Side-chain swaps in a nanobody against an Acinetobacter DUF4279 protein

The target is a DUF4279 domain-containing protein from Acinetobacter, possibly a single domain of it: MEHTDLDHYNFILHFYIKHTYKPLALIQKKIPLPMSNGWDIGTERRAPNGEKLGGIRKETYWNYQIQIQGRRDFFNYSVTFLIDLIQKHQLEEFFQEITSDGGEVNLIINLMSNRNIGDTLTIKQLQLLAKYNINLGVEYFS

The starting binder is a nanobody, numbered sequentially like the target: QVQLVETGGGLVQPGGSLRLSCTASGFYLAPFDRTWYRQAPGKQRELVAVIDDKGEDINYTDSVRGRFTISRDNTKNMVYLQMNSLKPEDTAVYYCNVAINRSWGQGTQVTVSS

Every structure and binding outcome described here is computed rather than measured.

The first variant, F32W/D33E, alters the binder's CDR1 loop, where F32 grazes target N37, and D33 forms salt bridges with target R45 and R57 and rests on L53. Against the target, the pair is predicted to be favorable. W32 lies against target N37, W39 and P48, while E33 keeps the R57 bridge and packs against R45 and L53. Binder P31 loses target Y16, and binder V50 loses R45. The broader indole ring plausibly covers surface that phenylalanine leaves bare, though neither swap is tested alone. This variant becomes the parent sequence, the basis for further swaps and comparisons.

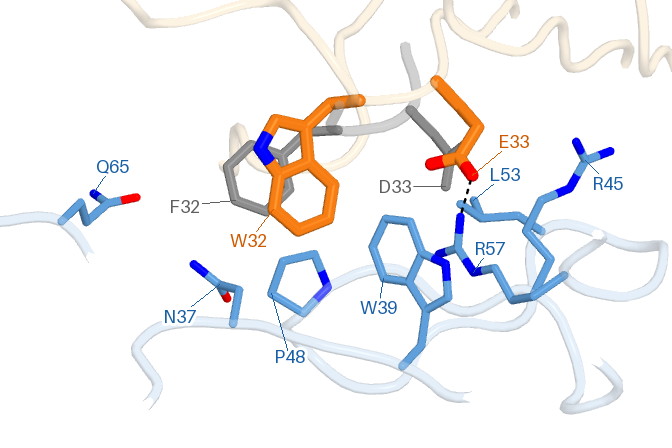
F32W and D33E near target N37, W39, R45, P48 and R57, with old side chains gray, new ones orange and target residues blue. Each close-up shows one of several predicted models, with close polar atoms joined by dashes; only those that persist from model to model count as bonds in the text.

D53E/I100Y changes a CDR2 aspartate that pairs with target K18, close to the like-charged target E59, and a CDR3 isoleucine resting on target P48. The predicted effect is strongly unfavorable for binding, and the parent sequence stays. No reliable pose emerges. Glutamate keeps the charge, so its extra length or the bulk of tyrosine may be responsible.

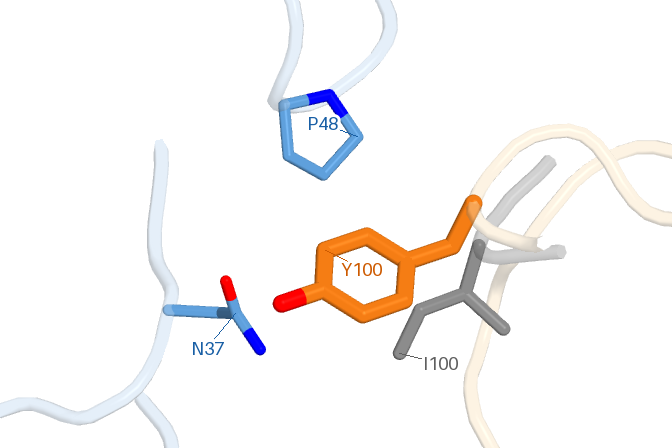
I100Y beside target N37 and P48.

P31A/T35D/R102K involves CDR1 P31, set against target K18, W39 and Y61; CDR1 T35, which brushes target L53; and CDR3 R102, which lies on target N49. Predicted binding worsens sharply, and the variant is dropped. The complex cannot be placed with confidence. Removing proline may loosen the loop, and aspartate would be a poor neighbor for a leucine.

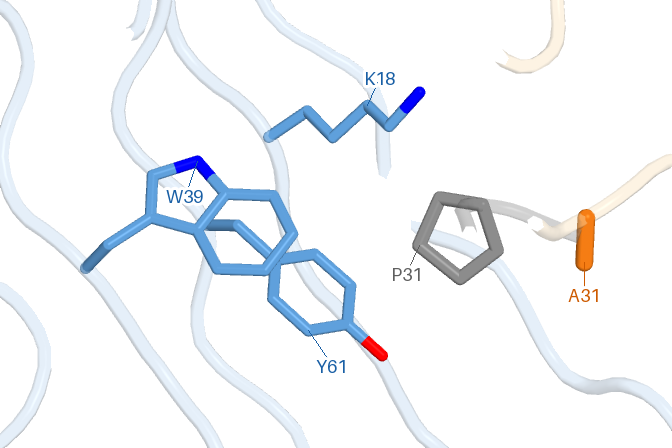
P31A, overlaid on the parent's pose, with target K18, W39 and Y61.

Y28W/D57R/A99G spans all three binder loops. Y28 covers target H14, Y16, I108 and N110; D57 bridges to target R45 and K58 and hydrogen-bonds to R45 through the backbone; A99 skims target A47, P48 and L53. Against the target, the combination is computed to be very unfavorable and is discarded. Its pose is uncertain, but charge reversal is a natural suspect, since arginine at 57 would face two positive side chains.

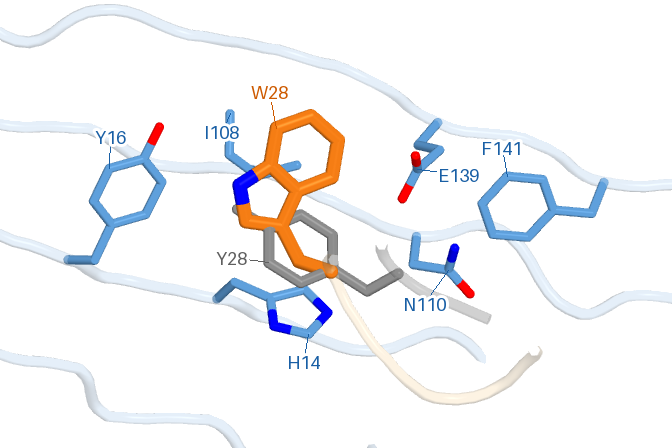
Y28W among target H14, Y16, I108 and N110.

L29M/T35F/D57A replaces two CDR1 residues in light contact with target E139 and L53, respectively, along with the aspartate that pairs with target R45 and K58. The expected effect on binding is heavily unfavorable, so the parent sequence stands. No dependable binding mode appears. Alanine cannot form salt bridges, although crowding by phenylalanine at 35 could also contribute.

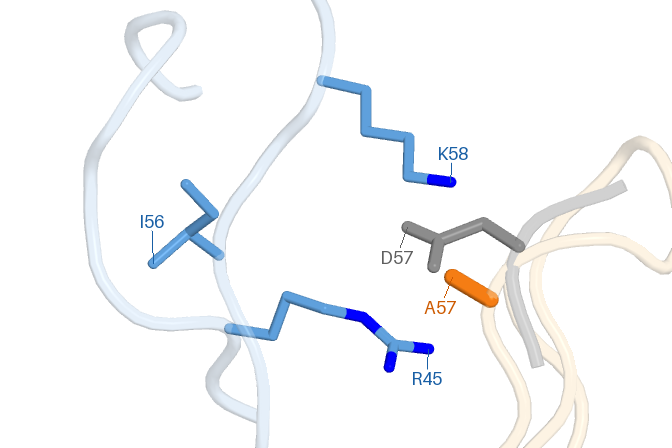
D57A with target R45, I56 and K58.

F27W/I58M alters CDR1 F27, which just reaches target F141, and CDR2 I58, which just reaches target R45. Modelled binding worsens, and neither swap is kept. W27 settles on target I12, and M58 finds no lasting partner. Binder E33 gains a bridge to R45 and binder N77 meets F141, but binder P31 leaves target K18 and binder D57 loses its backbone hydrogen bond. The new contacts seem not to repay the disturbance of established ones.

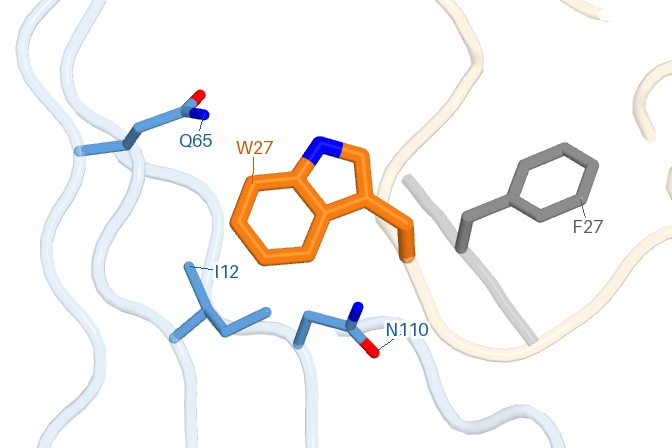
F27W with target I12, Q65 and N110.

F27Y/W32S/V50W revisits the binder phenylalanine near target F141, and also changes the tryptophan on target N37, W39 and P48 and the CDR2 valine on target L53. Against the target, the set is predicted to be highly unfavorable and is left behind. No trustworthy complex results. Serine offers little of the indole's surface, while tryptophan may be too large for the valine's place.

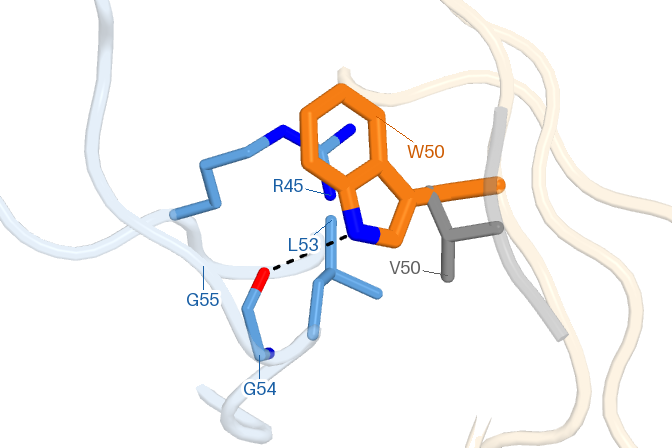
V50W beside target R45, L53, G54 and G55.

D53H/A99G exchanges the binder's acidic partner for target K18 and the alanine at the edge of target A47, P48 and L53. The computed effect is markedly unfavorable for binding, and the parent sequence is retained. The pose is unresolved. Histidine gives up the negative charge and glycine makes CDR3 more flexible; either could be costly.

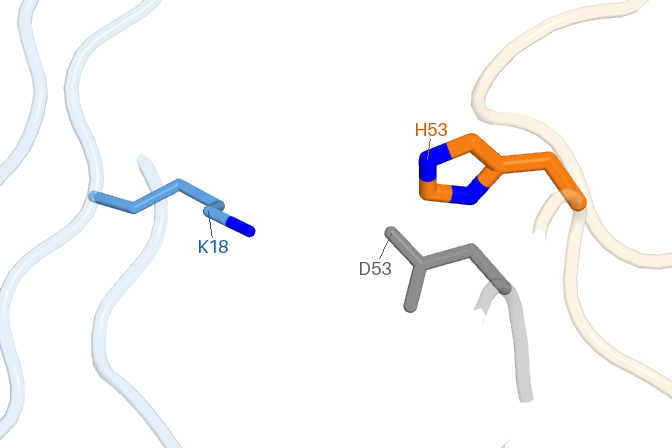
D53H next to target K18.

L29I/A30V changes neighbors in CDR1: L29 has marginal contact with target E139, and A30 has no regular partner. Predicted binding weakens, and the pair is set aside. I29 and V30 touch the target no more than their predecessors, while binder P31 slips off target K18. Both new residues branch close to the backbone, which may shift the loop.

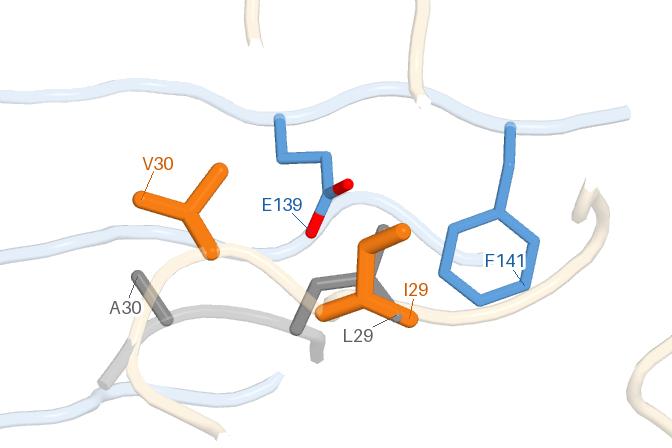
L29I and A30V with target E139 and F141.

F27G/L29I/N59L replaces the CDR1 residues that brush target F141 and E139, plus CDR2 N59, which sits on target G54. Against the target, the trio is expected to be very unfavorable and is not adopted. The prediction settles on no firm pose. The modest original contacts do not explain so large a loss, though F27 may help to shape its own loop.

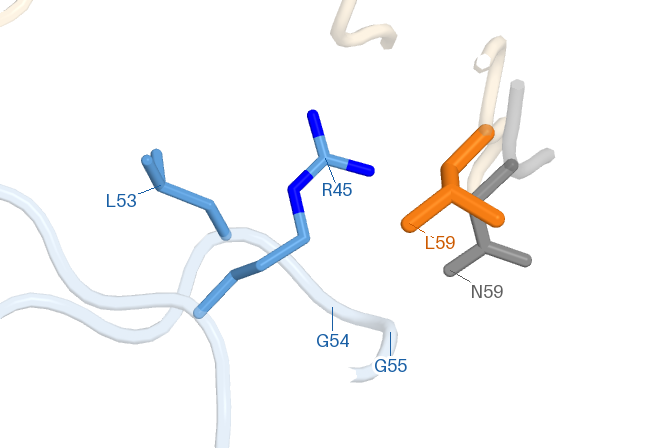
N59L near target R45, L53, G54 and G55.

Y28I/D52N/N59E changes the CDR1 tyrosine on target H14, Y16, I108 and N110, a CDR2 aspartate grazing target R45, and the CDR2 asparagine on target G54. The predicted effect is favorable for binding, and this variant becomes the parent sequence. I28 keeps H14, I108 and N110 but gives up Y16, N52 still only grazes R45, and binder E59 extends across both G54 and G55. A compact aliphatic group may sit more easily on the target's strands, and glutamate's length may help it along the glycine loop. The credit cannot be divided among the three.

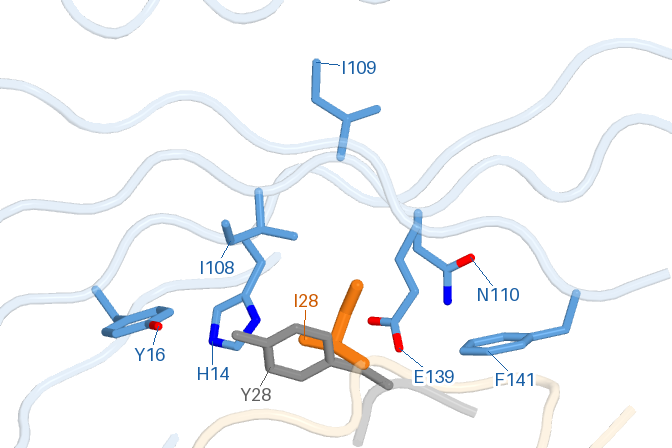
Y28I with target H14, Y16, I108 and N110.

I28Y/W32F restores two starting residues in CDR1, in place of the isoleucine on target H14, I108 and N110 and the tryptophan on target N37, W39 and P48. Computed binding falls steeply, and the parent sequence remains. No convincing pose is found. This suggests that at least one of I28 and W32 matters greatly in this background, without showing which.

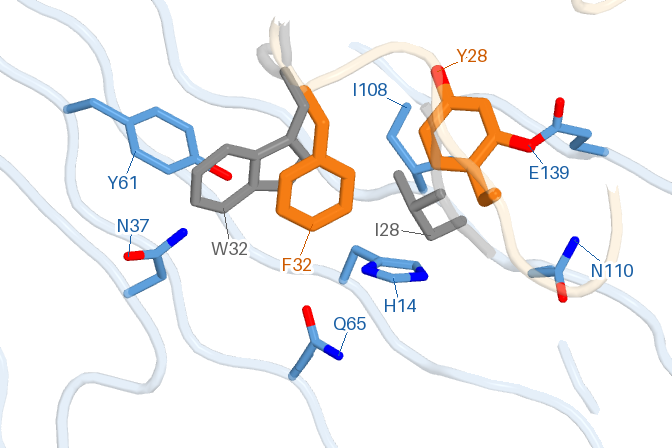
I28Y and W32F with target H14, N37, Y61, I108 and N110.

V50Q/K54D/D57W lies wholly in CDR2. Binder V50 rests on target L53, K54 pairs with target E104 despite the nearby positive K18, and D57 bridges to target R45 and K58. Against the target, the variant is predicted to be strongly unfavorable and is abandoned. Its placement is unreliable. Aspartate at 54 would probably repel E104, tryptophan at 57 offers no charge, and glutamine brings a polar group to a leucine contact.

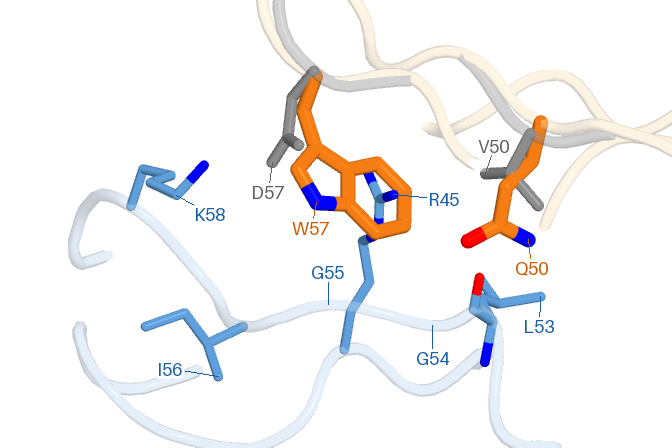
V50Q and D57W, overlaid on the parent's pose, near target R45, L53 and K58.

I28Y/W32F/E56D again replaces the binder residues on the target's H14 and W39 patches, and shortens a CDR2 glutamate with no stable target contact. The modelled effect is severely unfavorable for binding, leaving the parent sequence in place. Once more there is no credible pose. The two reversions already fare this way without E56D, so little can be learned about position 56.

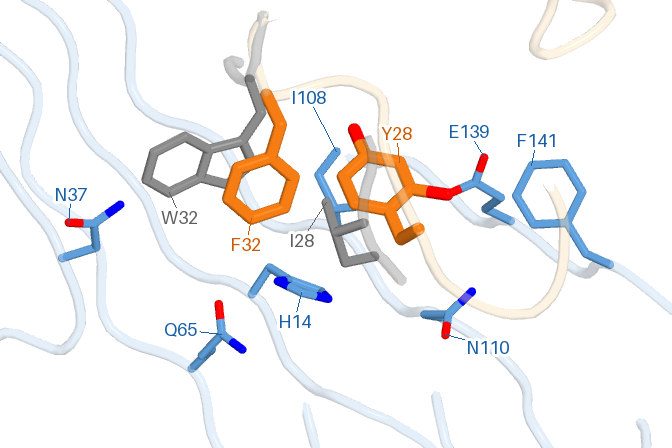
I28Y and W32F with target H14, N37, I108 and N110.

P31Q/E33Q/E59V alters binder P31 on target K18 and Y61, binder E33 against target R45 and bridged to R57, and binder E59 on target G54 and G55. Expected binding worsens greatly, and the swaps are not carried forward. The binding mode is left undefined. Losing proline's rigidity and two negative charges near an arginine-rich loop is a plausible cause.

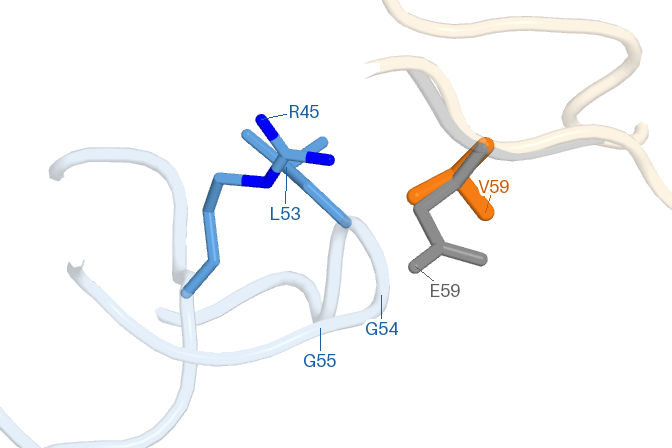
E59V, overlaid on the parent's pose, with target R45, L53, G54 and G55.

A30Y/W32H/D53N changes binder A30, now lightly touching target Y16, together with the tryptophan on target N37, W39 and P48 and the aspartate paired with target K18. Against the target, the combination is computed to be deeply unfavorable and is not kept. Y30 only skims Y16, H32 meets target Y61 in place of the indole's partners, and N53 holds K18 by a hydrogen bond instead of a salt bridge. Binder P31 regains Y16, but binder R102 loses target N49. Reduced packing and the lost charge pair probably outweigh that gain.

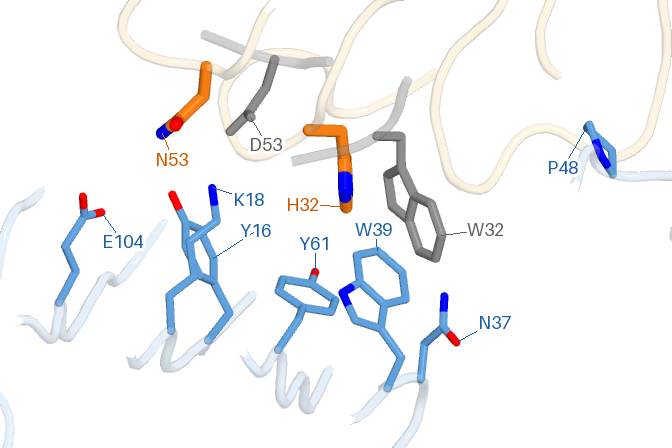
W32H and D53N with target K18, N37, W39, P48 and Y61.

The best design carries Y28I/F32W/D33E/D52N/N59E. It is predicted to bind far better than the starting nanobody, with moderate confidence in its interface: QVQLVETGGGLVQPGGSLRLSCTASGFILAPWERTWYRQAPGKQRELVAVINDKGEDIEYTDSVRGRFTISRDNTKNMVYLQMNSLKPEDTAVYYCNVAINRSWGQGTQVTVSS

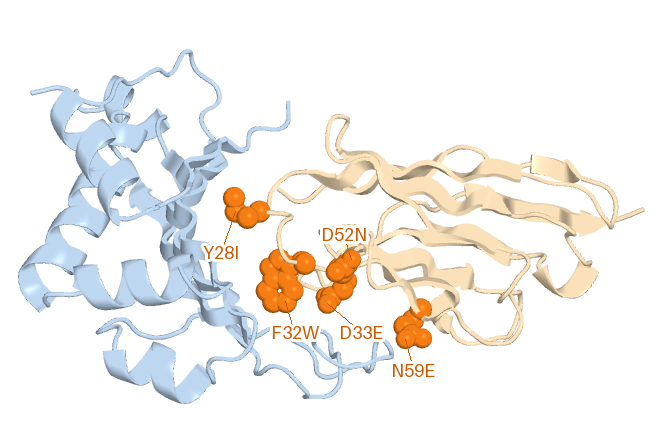
The final complex, with the target pale blue, the binder pale orange and side chains that differ from the start as orange spheres.

The predictions favor a CDR1 with a compact hydrophobic residue at 28 on target H14, I108 and N110, proline at 31 on target K18 and Y61, and tryptophan at 32 across target N37, W39 and P48. They also favor complementary charges: binder E33 for target R57, D53 for target K18, D57 for target R45 and K58, and K54 for target E104. Along the target's loop, binder L47 and V50 cover L53, framework Y37 hydrogen-bonds to E51, binder E59 follows G54 and G55, and binder I100 and R102 meet P48 and N49.

The predictions disfavor variants that shrink W32, replace P31, remove or reverse those charges, lengthen D53, or add bulk at 27, 30, 35, 50 or 100. Because every swap comes with others, these preferences are firmer for combinations than for any single position.